# Mutating a minibinder against a MarR-type protein

The target was an HTH marR-type domain-containing protein from Alphaproteobacteria.

Target sequence: MAFPADTGSSYDLDKQVGFRLRLAMQKHTDIFFKNMDLGLTQAQFATMARLRTTGACSQNQLGRSVGLDTASMVGVIRRLKARKLISIAKNKEDRRRVIIDLTAAGHMLIGNAIEMGTRANEQTLAPLTATQRKQLISLLSLLVASEDDAPEE

Starting minibinder: MAEILRKIRDDIDEKLEVEMERIIKELKKINDGGEYKKLKKKVEYAYNMAAEKVDRAVEKLIKAAQ

Predicted structure:
């Protein structure tokens, strides 16, 4: 026996942004997995892609630029270091900080991985027109922007 | 405390890798064609995700202990 619908004050899950973002991210995660043949998680891929673009940088700068908290960034760096895809050096001006950079192997792997990431991006966005894709990225950027954020690409 | 927790993290990581490699070897005995490649990729991804989660959890514990 079904319960009667509540027509006066019903919470509408389908209109909740958190629900919609979770479903979209779940779908994108599946698509990314299908396309990424080089054993990179999304966080590992984003980290290496950022390093390719910006070059060597501190761990904190890297974490902020890819949206990972400190604990997650420590783990990502540990995984990438274990595969010899990044190098870690102490900052001689502040020994409590480390400088992260891609190794030669890291540069080669991310160069191959970018094609796979691009395919995943295209597949996730396939239901959208070119205009809608630009609108989606712009709106998502607004949702995650902070008052003092600066573009880092 | 942080040193002990990092040692536990490393131990878990080693055990995850050993089990991943064992499972992949068993999969190859069953099928070494295209299906093997797909299954190997799924197993590797699952273990990589698990290792990231363990790393993150241990780092949170270290920070809480400080």
């Amino acid at each position: 026996m079904a319960f009667p619908a509540d027509t006066g004050s019903s919470y509408d899950l389908d209109k909740q942004v958190g629900f919609r973002l979770r479903l979209a991210m779940q779908k994108h995660t599946d698509i990314f997995f299908k396309n990424m043949d080089l054993g990179l998680t999304q966080a590992q891929f984003a980290t290496m892609a950022r390093l390719r673009t910006t070059g060597a940088c501190s761990q904190n700068q890297l974490g902020r630029s890819v949206g990972l908290d400190t604990a997650s960034m420590v783990g990502v760096i540990r995984r990438l270091k274990a595969r010899k895809l990044i190098s870690i050096a102490k900052n001689k001006e502040d020994r409590r900080r480390v400088i992260i950079d891609l190794t030669a192997a890291g540069h080669m792997l991310i160069g191959n991985a970018i094609e796979m990431g691009t395919r995943a991006n295209e597949q996730t966005l396939a239901p959208l027109t070119a205009t809608q894709r630009k609108q989606l990225i712009s709106l998502l950027s607004l949702l995650v922007a902070s008052e003092d954020d600066a573009p880092e690409e | 405390m942080a040193e002990i927790l990092r040692k536990i993290r490393d131990d878990i990581d080693e055990k995850l890798e050993v089990e991943m490699e064992r499972i992949i070897k068993e999969l190859k005995k069953i099928n070494d064609g295209g299906e093997y490649k797909k299954l190997k990729k799924k197993v590797e991804y699952a273990y990589n995700m698990a290792a990231e989660k363990v790393d993150r959890a241990v780092e949170k514990l270290i920070k809480a202990a400080q």

All structures and binding effects described here were computed, not measured in a laboratory.

## Trial 1: Asp55 to Glu, Glu59 to Val

Binder residues Asp55 and Glu59, on the second helix, became Glu and Val. Neither had an identifiable partner, since the starting design could not be placed reliably on the target. The variant looked like a worse binder in the prediction. Its placement was also uncertain, so no contact explained the decline.

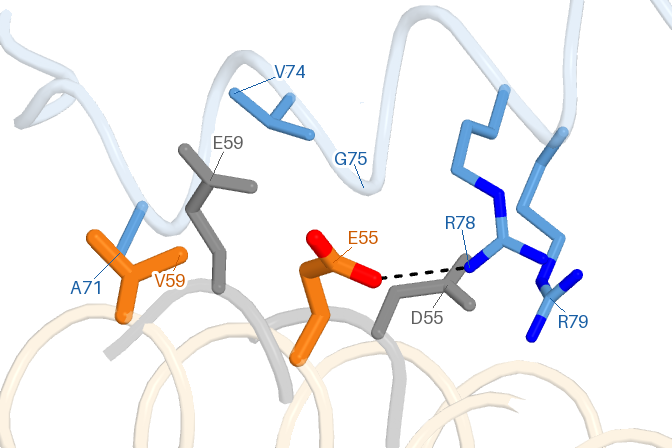
Asp55 to Glu and Glu59 to Val beside target Ala71, Arg78 and Arg79, with old side chains gray, new ones orange and target residues blue. These views use one predicted model apiece and draw its polar contacts as dashes; only those that persist from model to model count as bonds in the text.

## Trial 2: Glu59 to Asp

Binder Glu59, with no known partner, was shortened to Asp. This loosened the predicted grip on the target. The binding mode remained unresolved, and keeping the negative charge on a shorter side chain evidently offered nothing.

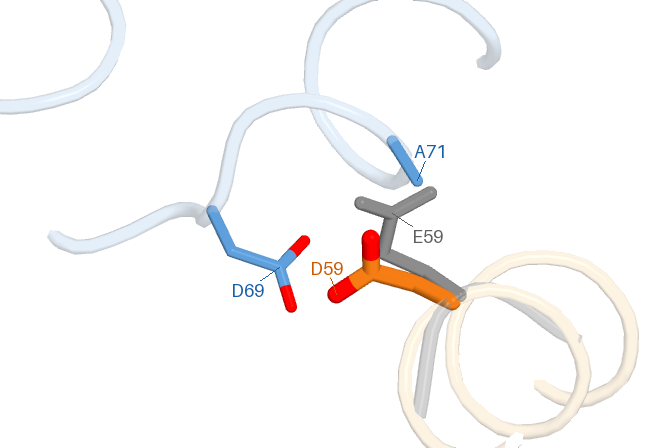
Glu59 to Asp beside target Asp69 and Ala71.

## Trial 3: Asp13 to Leu, Asn48 to Phe, Asp55 to Glu, Glu59 to Ala

Binder Asp13 on the first helix became Leu, while Asn48, Asp55 and Glu59 on the second became Phe, Glu and Ala. None had assignable contacts. Computed binding was diminished. With the complex still ill defined, no single mutation could be blamed.

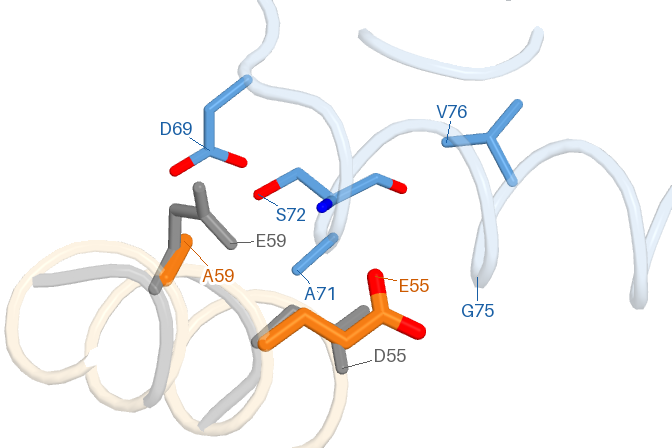
Asp55 to Glu and Glu59 to Ala near target Asp69, Ala71 and Val76.

## Trial 4: Arg56 to Lys

Binder Arg56, on the second helix and without a defined partner, became Lys. Recognition of the target was predicted to continue essentially unaltered. The swap preserved the positive charge and did not settle the docking, and the starting sequence remained the working design.

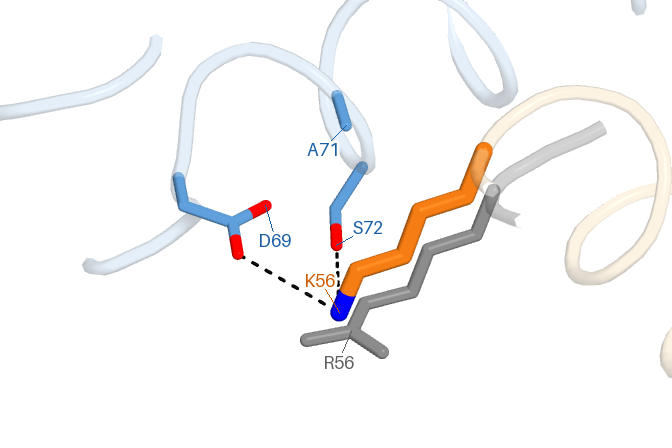
Arg56 to Lys near target Asp69, Ala71 and Ser72.

## Trial 5: Arg9 to Lys, Arg56 to Thr

Binder Arg9, on the first helix, became Lys and Arg56 became Thr, again with no established contacts for either. The modelled variant looked like a worse binder than the working design. It had no dependable orientation from which to read a cause.

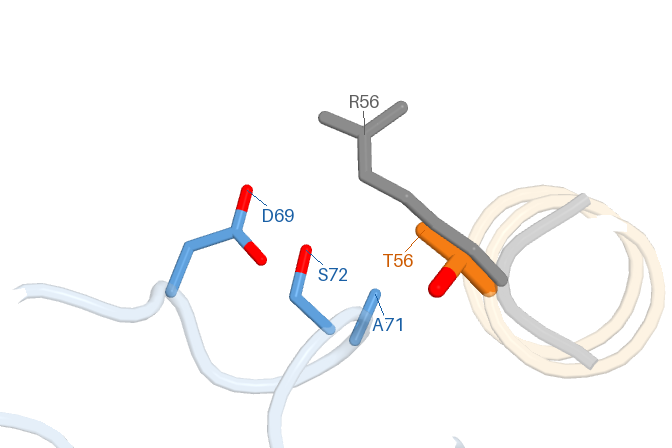
Arg56 to Thr near target Asp69, Ala71 and Ser72.

## Trial 6: Glu59 to Ser

Binder Glu59, its contacts still unknown, became Ser. This improved the predicted grip, and the variant became the working design.

The binder now adopted a credible position, with Ser59 hydrogen bonded to Asp69 in a target loop. Glu or Asp at 59 would presumably repel that carboxylate, whereas a small hydroxyl could donate a hydrogen bond to it. Val and Ala could not, though both had been tested only alongside other mutations.

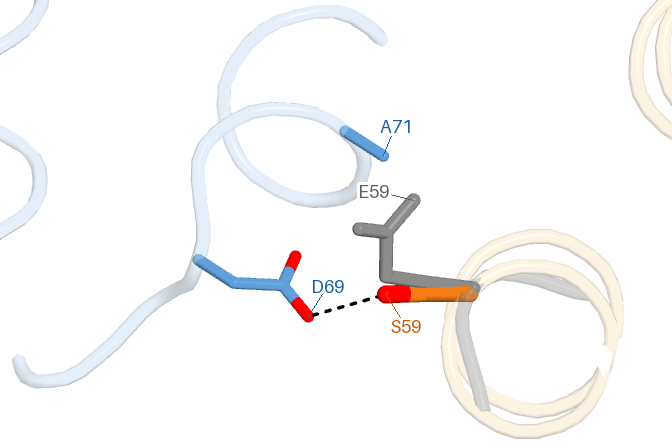
Glu59 to Ser beside target Asp69 and Ala71.

## Trial 7: Ile4 to Phe

Binder Ile4, early in the first helix and without lasting contact with the target, became Phe. Predicted binding was diminished. The docking became uncertain again, which the contacts did not explain. The ring may have disturbed packing between the binder's own helices.

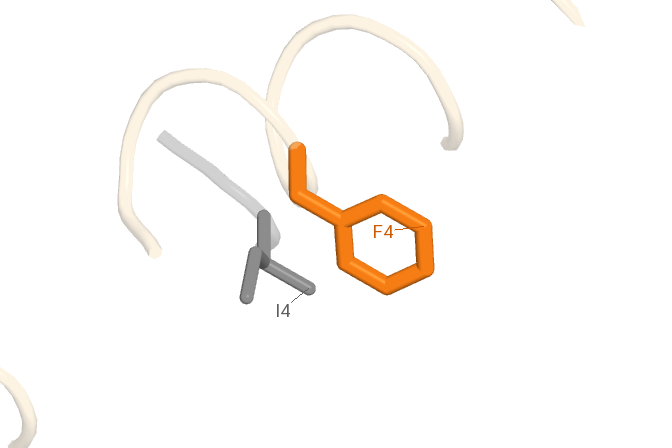
Ile4 to Phe, with no target residue near enough to be drawn.

## Trial 8: Asp55 to Ser

Binder Asp55, which formed a salt bridge with target Arg79, became Ser. Recognition was predicted to deteriorate sharply. The variant no longer docked convincingly, and as a lone mutation it pointed to that salt bridge as an anchor. Serine had neither the charge nor the reach to replace it.

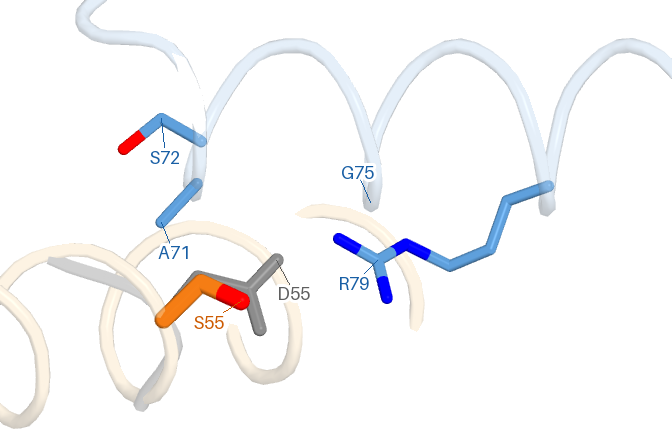
Asp55 to Ser near target Gly75 and Arg79.

## Trial 9: Asp13 to Ala, Asn48 to Arg, Ala51 to Arg, Glu52 to Arg

Binder Asp13 became Ala, and Asn48, Ala51 and Glu52 all became Arg. Asp13 had paired with target Arg78 and Arg79, and Ala51 had rested against Arg79. Asn48 had hydrogen bonded to target Gln44, and Glu52 to target Thr41 while also touching Val76.

The variant looked like a far worse binder in the calculation and lost its defined position. Removing acids and adding bulky cations opposite an arginine-rich surface probably caused both repulsion and crowding, though the individual effects could not be separated.

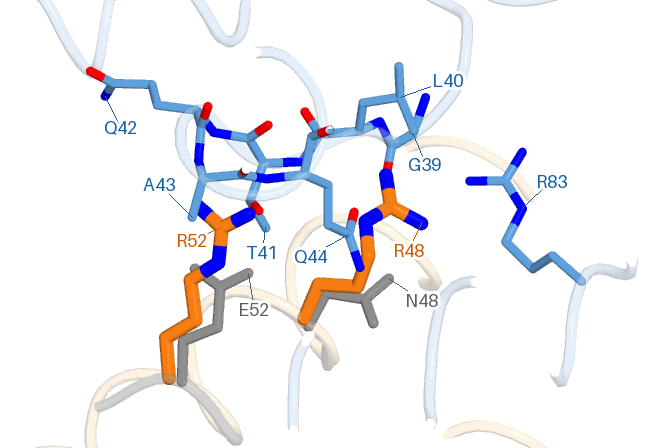
Glu52 to Arg and Asn48 to Arg near target Thr41, Gln44 and Arg83.

## Trial 10: Glu26 to Lys, Lys41 to Phe

Binder Glu26, off the interface on the first helix, became Lys, and Lys41 on the second became Phe. Lys41 had lain against target Asp37 and Leu38, close to the like charge of Arg83. Grafting the pair onto the working design improved its predicted grip, and both were kept.

Phe41 covered the target loop from Asp37 through Gly39, although binder Lys63 lost its salt bridge to target Asp69. Broader packing and relief of the repulsion were plausible reasons, but Lys26 might also have contributed.

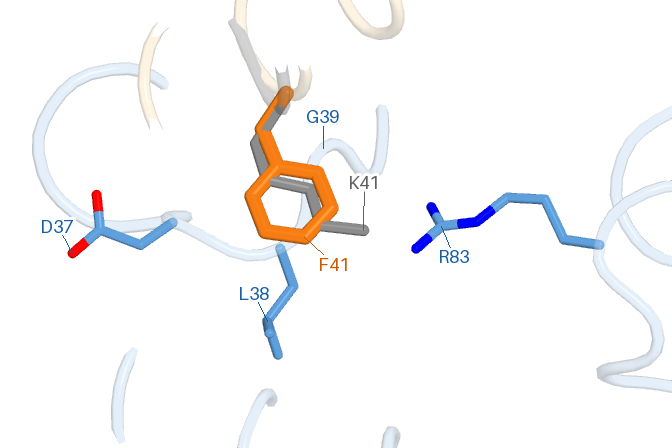
Lys41 to Phe beside target Asp37, Leu38, Gly39 and Arg83.

## Trial 11: Arg9 to Leu

Binder Arg9, which only grazed target Ala71, became Leu. Computed binding was greatly diminished. No reliable docking survived, a larger effect than so slight a contact could explain. Lys at this position had also been part of a losing variant, so Arg9 may have mattered in some way the contacts did not reveal.

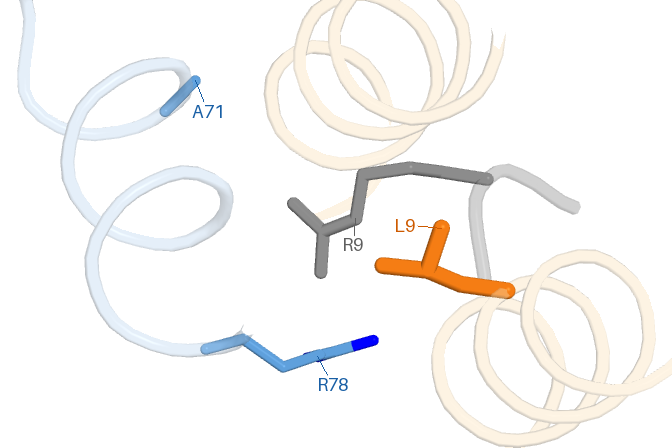
Arg9 to Leu near target Ala71 and Arg78.

## Trial 12: Phe41 to Leu, Glu44 to Ile

Binder Phe41, lying across target Asp37, Leu38 and Gly39, became Leu. One helical turn along, Glu44, which brushed target Arg83, became Ile. Recognition was predicted to improve, and this became the working design.

Leu41 retained only the Leu38 contact, while Ile44 lightly touched target Gly39 and Arg83. These modest contacts did not clearly account for the gain, although the two side chains may have formed a useful nonpolar patch.

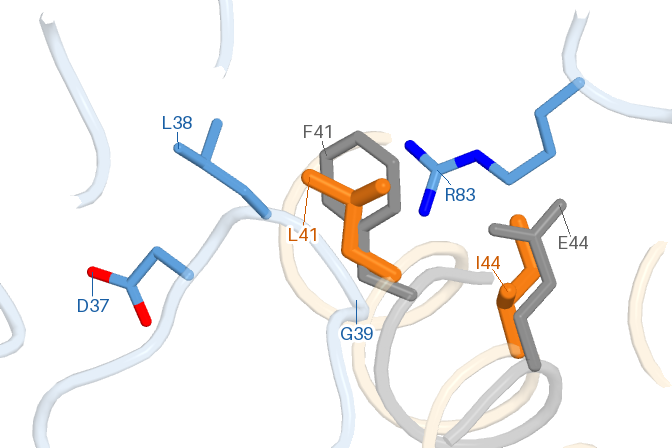
Phe41 to Leu and Glu44 to Ile beside target Leu38, Gly39 and Arg83.

## Trial 13: Glu52 to Gly, Ser59 to Tyr

Binder Glu52, hydrogen bonded to target Thr41 and touching Val76, became Gly. Ser59, hydrogen bonded to target Asp69, became Tyr. The modelled variant looked like a far worse binder, and its placement was unclear. Either mutation could have been responsible, since glycine removed a contacting side chain and tends to weaken helices, while tyrosine was probably too large for the serine's place.

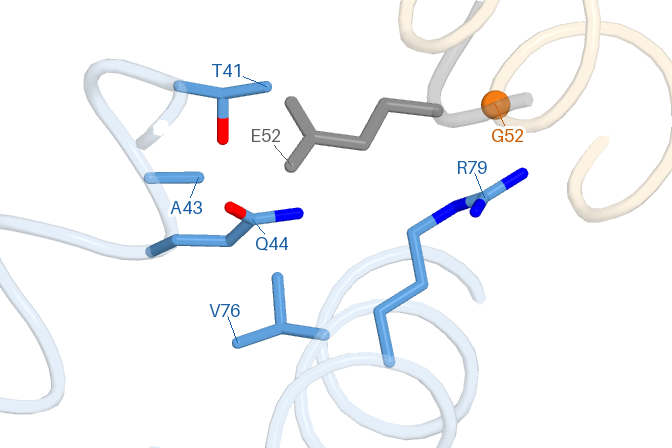
Glu52 to Gly near target Thr41, Gln44 and Val76.

## Trial 14: Tyr47 to Lys, Met49 to Ile

Binder Tyr47, which leaned on target Arg79, became Lys, and Met49, which lay against target Thr41, became Ile. Together they greatly loosened the predicted grip. The interface was no longer well defined. An aromatic ring suits an arginine neighbour, whereas lysine likely repelled it, and the branched Ile49 may have added to the damage.

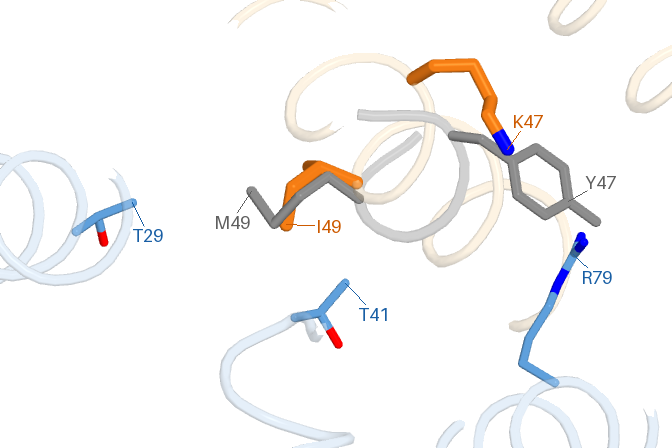
Met49 to Ile and Tyr47 to Lys near target Thr29, Thr41 and Arg79.

## Trial 15: Met20 to Lys, Met49 to Tyr

Binder Met20, on the first helix with no persistent target contact, became Lys. Met49, still against target Thr41, became Tyr. Predicted binding was greatly diminished. The variant could not be positioned with confidence, leaving the cause open. If Met20 helped hold the binder's helices together, a charge there could have unsettled the fold.

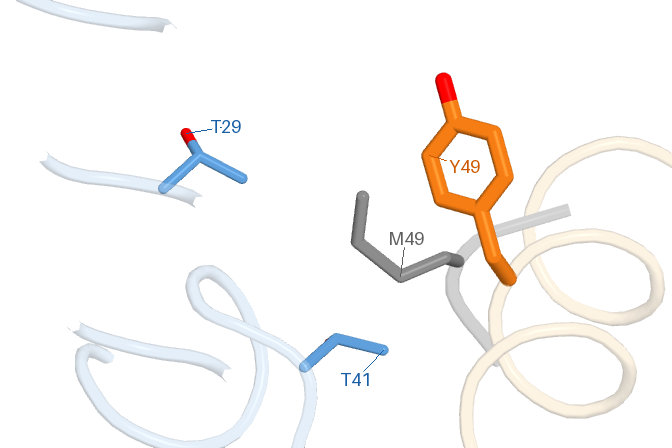
Met49 to Tyr near target Thr29 and Thr41.

## Trial 16: Leu41 to Phe, Met49 to Tyr

Binder Leu41, touching target Leu38, returned to Phe, and Met49 beside target Thr41 again became Tyr. Recognition was predicted to improve, and both mutations entered the working design.

Phe41 regained the loop from target Asp37 to Gly39, now with Ile44 alongside it, while Tyr49 just skimmed target Thr29 and Thr41. The ring's wider coverage may have helped, but neither mutation was isolated. Tyr49 was at least tolerated here, which cast suspicion on Lys20 in the previous trial.

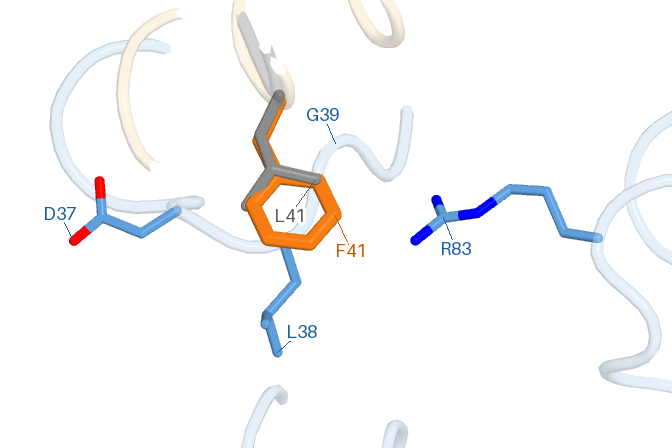
Leu41 to Phe beside target Asp37, Leu38 and Gly39.

## Trial 17: Asp13 to Glu, Glu19 to Leu, Glu35 to Ile, Val43 to Ala

Binder Asp13, salt bridged to target Arg78 and Arg79, became Glu. Glu19, Glu35 and Val43, none in regular contact with the target, became Leu, Ile and Ala. The variant looked like a better binder in the prediction, and all four were carried forward.

Glu13 kept its salt bridges, and the other three stayed off the interface. Binder Asn48 gained a hydrogen bond to the backbone of target Gly39, and Lys63 recovered its pairing with target Asp69, while Glu52 slipped off target Val76. This suggested a small reseating of the binder, attributable to no single mutation.

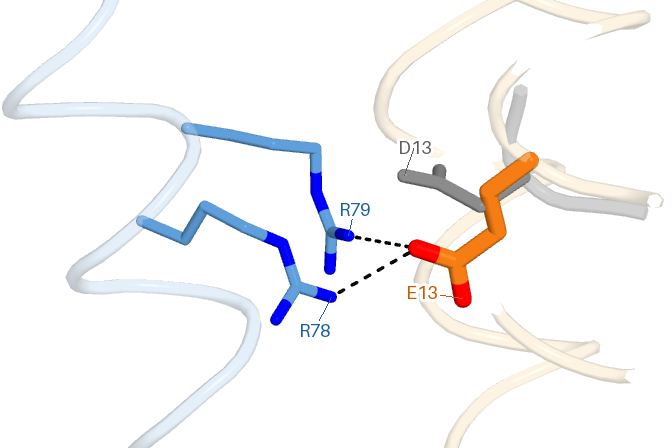
Asp13 to Glu beside target Arg78 and Arg79.

## Trial 18: Glu13 to Leu, Phe41 to Asn, Tyr47 to Gln, Ser59 to Ala

Binder Glu13 became Leu, Phe41 Asn, Tyr47 Gln and Ser59 Ala. On the target, Glu13 had paired with Arg78 and Arg79, Phe41 had covered Asp37 to Gly39, and Tyr47 had rested on Arg79. Ser59 by then only grazed Asp69 and Ala71. The set greatly loosened the predicted grip.

Leu13 merely brushed target Arg79, Gln47 lost contact, and Ala59 kept only a light touch on Ala71. Binder Asn48 lost its hydrogen bonds and Lys63 its salt bridge. Asn41 hydrogen bonded to the backbone of target Asp37, and binder Tyr45 reached target Phe32, but these gains apparently could not offset the weakened hold on the arginines and the other losses.

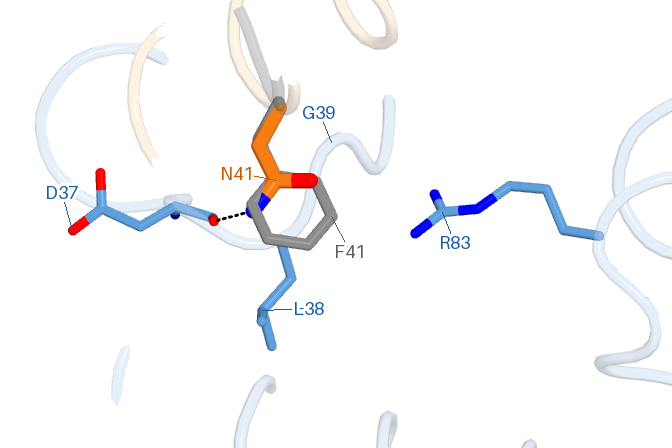
Phe41 to Asn beside target Asp37, Leu38 and Gly39.

## Trial 19: Tyr49 to Ser, Glu52 to Tyr

Binder Tyr49, lightly touching target Thr41, became Ser, and Glu52, hydrogen bonded to the same threonine, became Tyr. Computed binding was greatly diminished, and the docking became unreliable. Arg, Gly and Tyr at 52 had now all accompanied large losses, suggesting that the glutamate mattered, although it was never mutated alone.

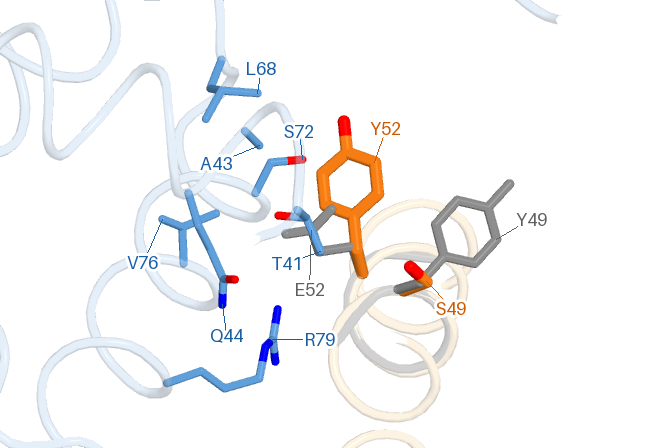
Glu52 to Tyr and Tyr49 to Ser near target Thr41, Gln44 and Val76.

## The final design and what the target wants

The best design came from trial 17. It had a confidently modelled interface and was predicted to bind far better than the start.

Final sequence: MAEILRKIRDDIEEKLEVLMERIIKKLKKINDGGIYKKLKFKAIYAYNYAAEKVDRAVSKLIKAAQ

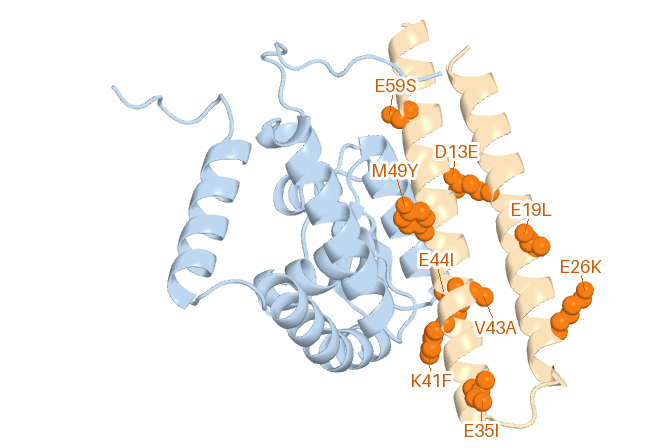
The final complex, with the target pale blue, the binder pale orange and side chains that differ from the start as orange spheres.

The predictions favored acids facing target Arg78 and Arg79. Binder position 13 accepted Asp or Glu, and Asp55 had the clearest individual support. Tyr47 and the small Ala51 also lay against target Arg79.

Along the target stretch from Phe33 to Gly39, they favored nonpolar and aromatic surface, with Phe or Leu at binder position 41 and Tyr45 spanning Phe33, Gly39, Leu40 and Thr41. Binder Ile44 rested on target Arg83, and Lys42 hydrogen bonded to the Phe33 backbone, though neither Lys42 nor Tyr45 was ever mutated.

Polar side chains completed the modelled interface, with binder Asn48 bonding to target Gly39 and Gln44, and Glu52 to target Thr41. Near target Asp69, the predictions favored a small, neutral Ser59, even after its hydrogen bond faded, with Lys63 supplying the opposite charge.

They argued against an acid at binder position 59, new positive charges facing the target's arginines, and removal of the acids at 13, 52 and 55. They also counselled caution at binder Ile4, Arg9 and Met20, where the contacts gave little warning of the losses. Arg9 was best left in place despite its nearness to target Arg78.